Stepwise redesign of an antibody against an Hpt domain-containing protein

The target is an Hpt domain-containing protein from Sinirhodobacter, and its sequence is: MIDWDRVTELRAEVGAEEFAEVVDLFLDEVETTLARLGQTPGQLEDELHFLKGSAWNLGFREFGALCQDGERRCVAGQEASVDPAAVRASYARSKQAFMARAAEFLSAA

The starting antibody, heavy chain variable domain (HC) then light chain variable domain (LC), each numbered sequentially from its first residue, is: VH: EVQLQESGTELVKPGASVKISCKASGYTSNGGSVHWVKQRPEQGLEWIGYINPRKGTTKYNEKFKVKATLTADQSSSTAYMQLNSLTSEDSAVYFCKRFGVRGGLTEYWGQGTTLTVSS VL: DIELTQSPSSLSASLGGKVTITCKASQDIKGRLGWYQHKPGKGPRLLIHYHNTLEPGIPSRFRGSGSGRDYSFSISNLEGGDIATYYCLQTLSGYTFGGGTKLEIK

In silico complex, binder last:
Amino acid sequence: MIDWDRVTELRAEVGAEEFAEVVDLFLDEVETTLARLGQTPGQLEDELHFLKGSAWNLGFREFGALCQDGERRCVAGQEASVDPAAVRASYARSKQAFMARAAEFLSAA
Amino acid sequence: EVQLQESGTELVKPGASVKISCKASGYTSNGGSVHWVKQRPEQGLEWIGYINPRKGTTKYNEKFKVKATLTADQSSSTAYMQLNSLTSEDSAVYFCKRFGVRGGLTEYWGQGTTLTVSS
Amino acid sequence: DIELTQSPSSLSASLGGKVTITCKASQDIKGRLGWYQHKPGKGPRLLIHYHNTLEPGIPSRFRGSGSGRDYSFSISNLEGGDIATYYCLQTLSGYTFGGGTKLEIK
Repeated sequence: MIDWDRVTELRAEVGAEEFAEVVDLFLDEVETTLARLGQTPGQLEDELHFLKGSAWNLGFREFGALCQDGERRCVAGQEASVDPAAVRASYARSKQAFMARAAEFLSAA
Repeated sequence: EVQLQESGTELVKPGASVKISCKASGYTSNGGSVHWVKQRPEQGLEWIGYINPRKGTTKYNEKFKVKATLTADQSSSTAYMQLNSLTSEDSAVYFCKRFGVRGGLTEYWGQGTTLTVSS
Repeated sequence: DIELTQSPSSLSASLGGKVTITCKASQDIKGRLGWYQHKPGKGPRLLIHYHNTLEPGIPSRFRGSGSGRDYSFSISNLEGGDIATYYCLQTLSGYTFGGGTKLEIK
């Protein structure tokens, strides 16, 4: 569900001091996008593309894969087959798993 | 589209103060820290400090701790840098910078504010 | 207070050539080094973060390498658009720019 090697890599890349802020930025942007997901005609592909990129940066492997599949469906003209509720549910599970271990990464070294 | 817009070019007299602004647009959150950088042709780039608008925390390069004061207004998505007791050494281009996460982790920079201090 | 010594301060090179810029830190910075391109009238542009990771949209002819205190940045297949000043930046403790390298293409 969570790629913890990627989480460790991101922390090393941005530094322990900035990591908490960078995580907060990613989560805030993802949650804002999820709140409006699929509500504006013609925006779903771009919304899923953004969610996929953010998910992979945070190591949300399962959520990212779901967003990638949804993006592919939009490109194929099948956006009606994408279920925004399932996307939100996958994020919620991924966030819960992430936050269960987040404390060991969010403190300064 | 994410954009940082700085206030315009300033021409000021020695001893005065100036307040430079950096307004963010296209961000969907109240955002992370705003960093400030000084650029002089012969001196290159120098980091001044940052402010986290959400937490109110600041950090300064010791060289600028007296010269610069960083503030922010979250309601307008604007960060400010006040420079006091201006001298010719303060003539420079000043940039603001923020992290962004749209399209992956990246940085966004303002266009620069040219400050000229002359008698 | 971490110092960065960037070399050389200026370079002249030919179109299609290759240049290398070095940045030496006063202490081990554990890869926490970025490379920036700066052109007059624009803000600096991050090219490489964490010593060797290309930013999205940056061509692979830009390359970073190094570890510890010693870092290198290279540009292959030089183009006219590469005329700029290049800076390294350490972010391990505080923020320190190198002195910059002005690249000219003859």

Every structure and every binding effect described here was computed by a model, and none is a laboratory result.

Step 1. Two swaps were made together in the reference, which at this point was the starting antibody: R102N in the third HC loop and R32Y in the first LC loop. Predicted binding of the target by this binder improved greatly, and both swaps were carried forward. HC Arg102 had formed a salt bridge with target Glu29 and packed against target Phe50, whereas Asn102 made only slight contact with either. LC Arg32 had hydrogen-bonded to the backbone of target Val14 and packed on Gly15. Tyr32 instead hydrogen-bonded to target Arg11 and packed on Arg11, Gly15 and Ala16. An aromatic ring may suit this patch, but the pair cannot be separated.

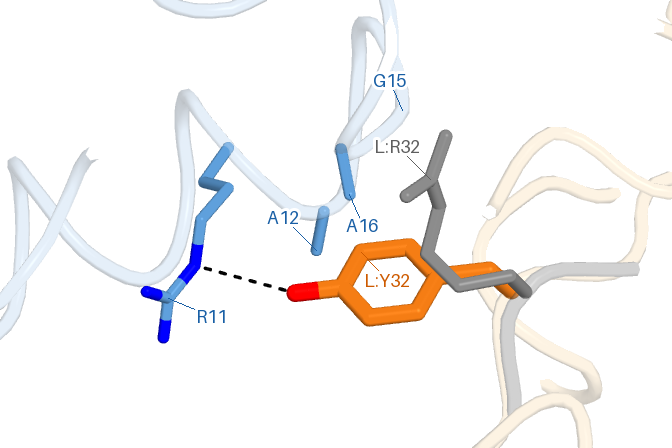
Close-up of LC R32Y, with the old side chain in gray, the new one in orange and target residues Arg11, Ala12, Gly15 and Ala16 in blue; the old binder is laid onto the new pose. Throughout, dashed lines are the polar contacts of just the one model drawn; the text counts only contacts that most of the models share.

Step 2. The next pair was N102V in the third HC loop and Y95R in the third LC loop. Predicted affinity after these swaps stood far below that of the reference, which was kept. HC Asn102 had grazed target Glu29 and Phe50, and Val102 grazed Glu29 alone. LC Tyr95 had packed on target Glu17 and hydrogen-bonded to Glu18. Arg95 formed a salt bridge with Glu18 and a hydrogen bond to the backbone of Val14, so the new charge pairing did not make up for whatever was lost. Elsewhere, HC Tyr50 lost its contacts with Glu17. The contacts do not show which swap did the harm.

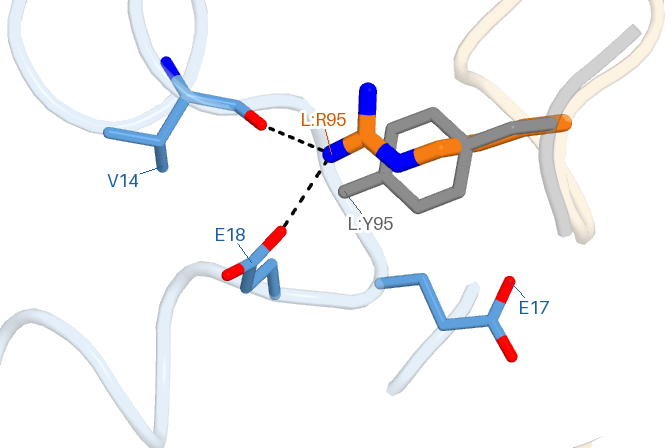
Close-up of LC Y95R with target residues Val14, Glu17 and Glu18.

Step 3. A single swap, K97N, fell at the start of the third HC loop. Next to the reference, the K97N variant was predicted to bind the target far worse, and it was dropped. HC Lys97 had made only light contact with target Glu18. For Asn97 the model gave no placement reliable enough to read contacts from. One possible reason is the loss of a positive charge near an acidic residue, though so light a contact hardly accounts for so large a drop.

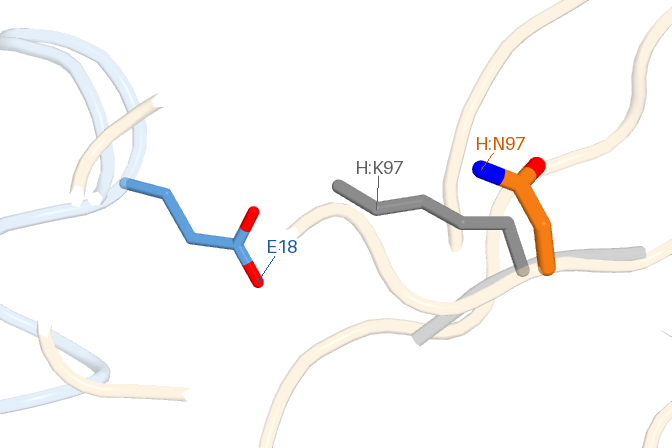
Close-up of HC K97N with target residue Glu18, the variant laid onto the earlier design's pose.

Step 4. The swap here was L92M, in the third LC loop. L92M appeared inconsequential for predicted binding, and the reference stayed as it was. LC Leu92 had met target Glu17 through a hydrogen bond between the two backbones, and Met92 kept that bond. Because the contact did not depend on the side chain, replacing one nonpolar side chain with another of similar size probably changed little.

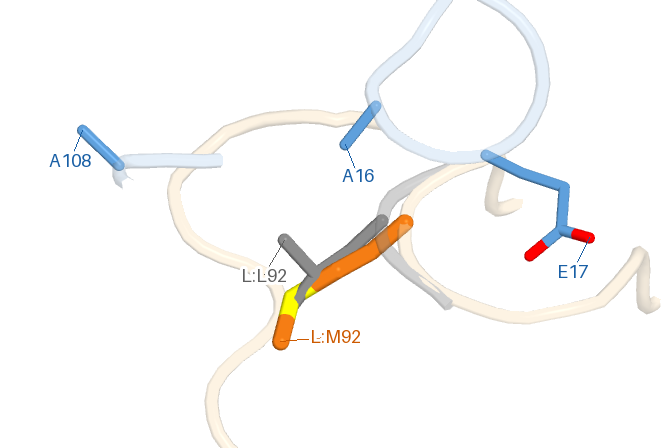
Close-up of LC L92M with target residues Ala16, Glu17 and Ala108.

Step 5. N30V was placed in the first HC loop. With N30V introduced, what we saw was looser predicted binding, and the swap was not kept. HC Asn30 had lightly touched target Leu25 and Asp28, while Val30 held no steady contact with the target. The backbone bond between LC Leu92 and target Glu17 also disappeared. A nonpolar side chain may suit this spot near an aspartate less well than a polar one.

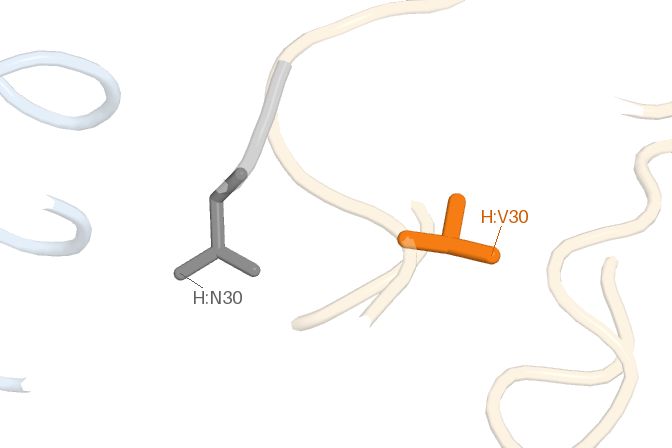
Close-up of HC N30V, the old binder laid onto the new pose, with no target residue close enough to be drawn.

Step 6. F99I replaced an aromatic side chain in the third HC loop with a branched aliphatic one. Predicted binding of the target by this binder remained comparable, and the reference was unchanged. HC Phe99 had packed on target Val14 and Glu18. Ile99 kept the packing on Val14 and lost that on Glu18. The shared contact with Val14 is nonpolar, which either side chain can supply, and this may be why the swap mattered so little.

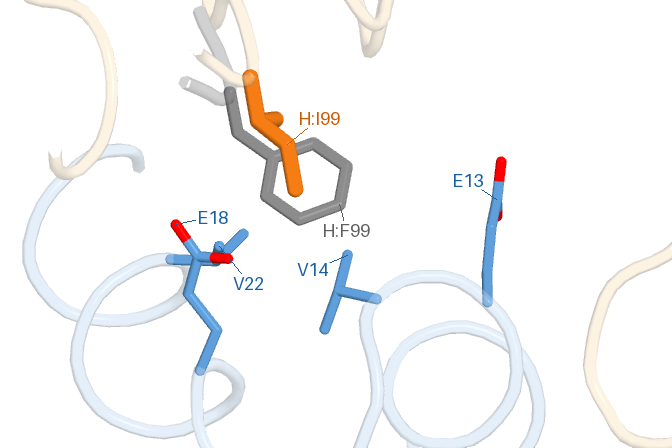
Close-up of HC F99I with target residues Glu13, Val14, Glu18 and Val22.

Step 7. G104E put an acidic side chain in the third HC loop. Predicted affinity after G104E stood above that of the reference, and the swap was carried forward. The direct contacts do not explain this: both Gly104 and Glu104 only grazed target Phe26 and Asn57. Changes appeared elsewhere. HC Arg54 gained a salt bridge with target Glu21, and HC Gly103 gained a backbone-to-backbone hydrogen bond with Ser54. HC Ser33 and HC Tyr50, meanwhile, lost hydrogen bonds to Glu21 and Glu17.

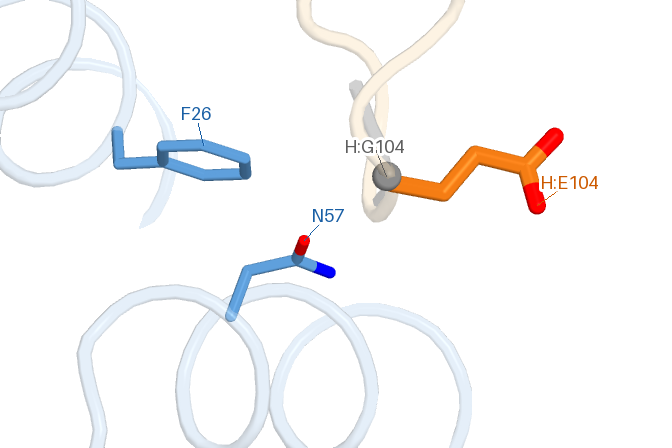
Close-up of HC G104E with target residues Phe26 and Asn57.

Step 8. Two swaps came together: G103Y in the third HC loop and E55Y in the second LC loop. Next to the reference, this variant was predicted to bind the target far worse, and neither swap was kept. The backbone of HC Gly103 had hydrogen-bonded to target Glu29 and Ser54. Tyr103 packed on His49 and Phe50 instead, and those bonds were gone. LC Glu55 had sat near target Glu13, a like charge, while Tyr55 held no steady contact. The whole pose also shifted. A bulky side chain at HC 103 may have disturbed the backbone pairing, but the two swaps were not tested apart.

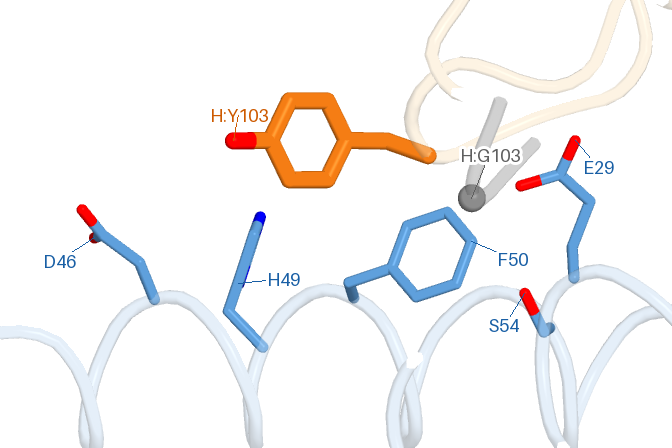
Close-up of HC G103Y with target residues Glu29, Asp46, His49, Phe50 and Ser54.

Step 9. V101I enlarged a nonpolar side chain in the third HC loop. V101I appeared detrimental to predicted binding, and the reference stood. HC Val101 had packed on target Leu25, Phe26 and Glu29, whereas Ile101 packed on Leu25 and Phe26 only. HC Arg54 lost its salt bridge with Glu21, and HC Gly103 its backbone bond to Glu29, although HC Lys55 gained a salt bridge with Asp24. The slightly larger side chain may have fitted this spot less well.

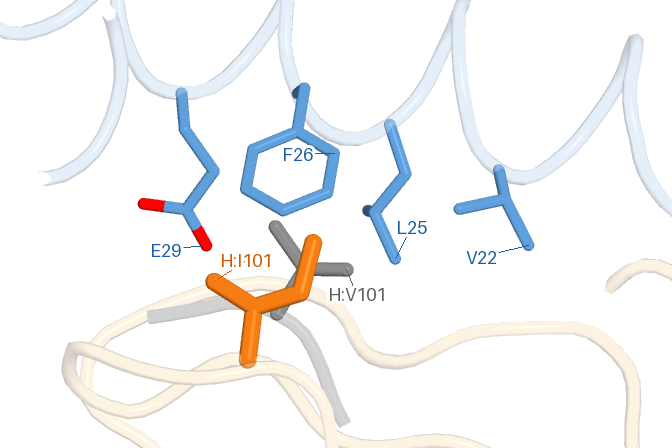
Close-up of HC V101I with target residues Val22, Leu25, Phe26 and Glu29.

Step 10. T53K was made in the second LC loop. With T53K introduced, what we saw was tighter predicted binding, and the swap was carried forward. LC Thr53 had hydrogen-bonded to target Glu9, and Lys53 packed on that same residue. A positively charged side chain beside a glutamate is a sensible match, which probably helped.

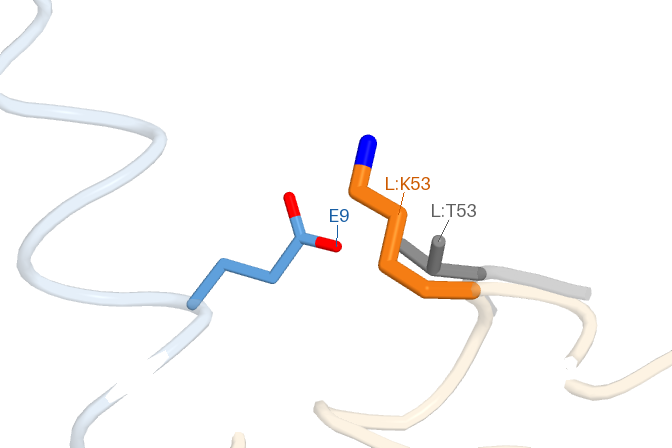
Close-up of LC T53K with target residue Glu9.

Step 11. Y50W exchanged one aromatic side chain for a larger one in the second LC loop. Predicted binding of the target by this binder remained comparable, so the reference did not change. LC Tyr50 had packed on target Thr8, Glu9 and Ala12, and Trp50 packed on the same three. Either aromatic ring seems able to cover this surface.

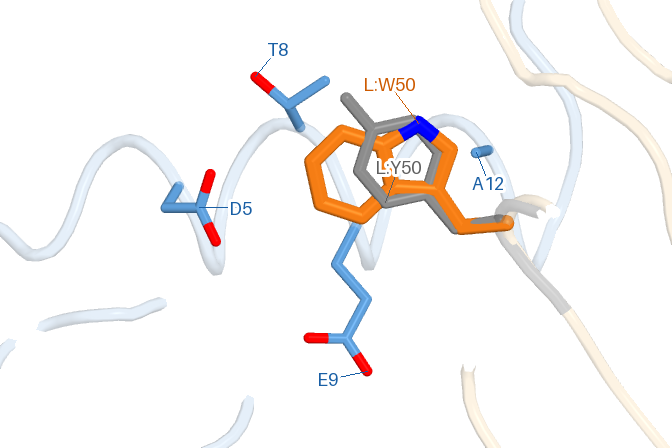
Close-up of LC Y50W with target residues Asp5, Thr8, Glu9 and Ala12.

Step 12. K59Y lay in the second HC loop. Predicted affinity after K59Y stood level with that of the reference, which was retained. HC Lys59 had packed on target Glu17 and formed a salt bridge with it, while Tyr59 only brushed against it. Losing a salt bridge would often be expected to cost something. Here it may have contributed little, or the new backbone hydrogen bond from HC Asn102 to Glu29 may have offset it.

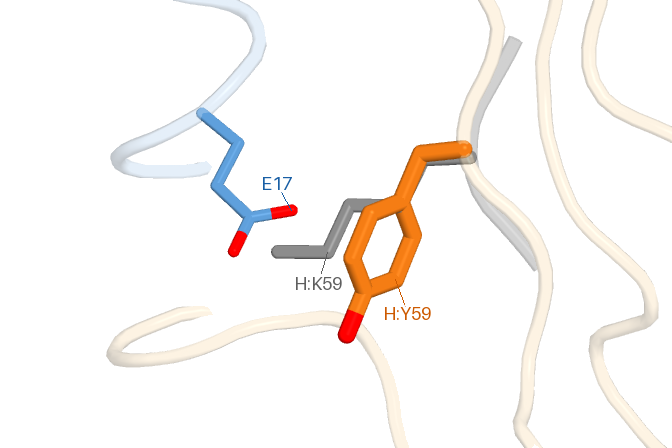
Close-up of HC K59Y with target residue Glu17.

Step 13. The pair here was N30T in the first HC loop and T91V in the third LC loop. Next to the reference, this variant was predicted to bind the target equally well, and the reference remained in place. HC Thr30, like Asn30, touched target Leu25 only lightly. LC Thr91 had hydrogen-bonded through its side chain to the backbone of target Ala12, a bond Val91 lacked. Val91 still packed on Gly15 and kept the backbone-to-backbone bond with Ala16. Those surviving contacts may explain the steady result.

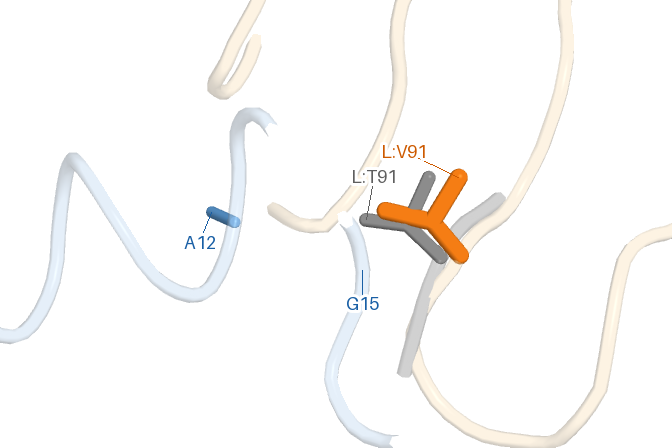
Close-up of LC T91V with target residues Ala12 and Gly15.

Step 14. K55F in the second HC loop was combined with Y32L in the first LC loop. Together they appeared strongly detrimental to predicted binding, and both were discarded. HC Lys55 had grazed target Glu21, and Phe55 held no steady contact. LC Tyr32 had hydrogen-bonded to Arg11 and packed on Arg11 and Ala12, whereas Leu32 packed on Val14 and Gly15. The pose shifted, and HC Ser33 and HC Arg54 lost their bonds to Glu18 and Glu21. Leucine cannot replace tyrosine's hydroxyl, which may be part of the reason, but the swaps were not separated.

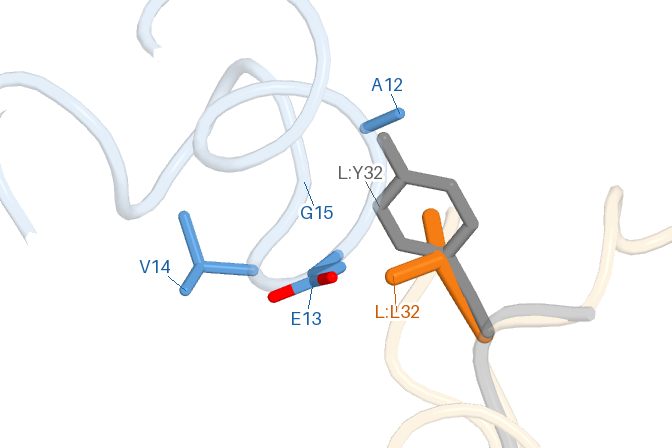
Close-up of LC Y32L with target residues Ala12, Glu13, Val14 and Gly15, the old binder laid onto the new pose.

Step 15. G103I in the third HC loop was paired with T91K in the third LC loop. With both introduced, what we saw was looser predicted binding, and the reference was kept. The backbone of HC Gly103 had bonded to target Glu29 and Ser54. Ile103 packed on Phe50, and its backbone bonded to Asn57 instead. LC Lys91 kept the packing on Gly15 and the backbone bond with Ala16, but its side chain bonded to the backbone of Glu13 rather than Ala12. The loss of glycine's backbone pairing may have mattered, though LC T91K could have contributed.

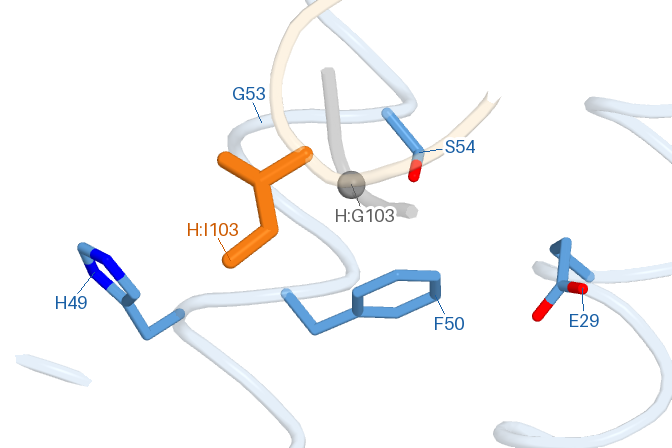
Close-up of HC G103I with target residues Glu29, His49, Phe50, Gly53 and Ser54.

Step 16. Both swaps lay in the third LC loop: L92K and Y95A. Predicted binding of the target by this binder deteriorated sharply, and the reference was left as it was. LC Leu92 and Lys92 each made only slight contact with target Ala16 and Ala109. LC Tyr95 had hydrogen-bonded to the backbone of Val14 and packed on Gly15, and Ala95 held no steady contact. Alanine's small side chain probably left this spot empty, though L92K may have added to the loss.

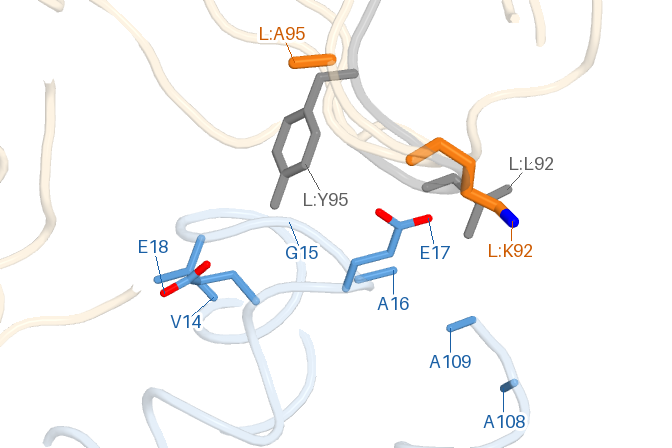
Close-up of LC Y95A and L92K with target residues Val14, Gly15, Ala16, Glu17, Glu18, Ala108 and Ala109.

The best design overall was the one reached at step 10. It carries HC R102N and G104E with LC R32Y and T53K, and its predicted binding was far better than that of the starting antibody. Its sequence, HC then LC, is: VH: EVQLQESGTELVKPGASVKISCKASGYTSNGGSVHWVKQRPEQGLEWIGYINPRKGTTKYNEKFKVKATLTADQSSSTAYMQLNSLTSEDSAVYFCKRFGVNGELTEYWGQGTTLTVSS VL: DIELTQSPSSLSASLGGKVTITCKASQDIKGYLGWYQHKPGKGPRLLIHYHNKLEPGIPSRFRGSGSGRDYSFSISNLEGGDIATYYCLQTLSGYTFGGGTKLEIK

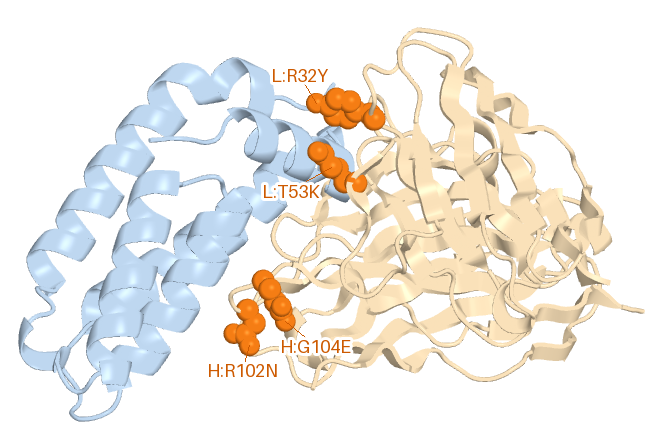
The whole final complex, with the target in pale blue, the binder in pale orange and the side chains that differ from the start as orange spheres.

What this target wants from a binder, as far as the predictions show, is a close fit to a surface rich in glutamate. On HC, they favor valine at 101, packed on target Leu25, Phe26 and Glu29, and glycine at 103, where the backbone pairs with Glu29 and Ser54. Both larger residues tried at 103 did worse, though each came with a second swap. Lysine is favored at 97 and glutamate at 104, for reasons the contacts leave unclear. At 30, a polar side chain looks safer than valine.

On LC, the predictions favor lysine at 53 beside Glu9, and an aromatic residue at 50. They also favor tyrosine at 32 near Arg11 and tyrosine at 95 near Val14 and Gly15, with some doubt because every swap at those two positions had a partner. HC 59, HC 99 and LC 92 tolerated the single swaps tried there. HC Ser33, Asn52 and Arg54 bond to Glu18 and Glu21 in the final model but were never varied, so their importance is untested.

The predictions advise against bulk at HC 103, and against arginine or alanine at LC 95. They also warn against counting salt bridges: losing one at HC 59 made little difference, and gaining one at LC 95 did not rescue that variant.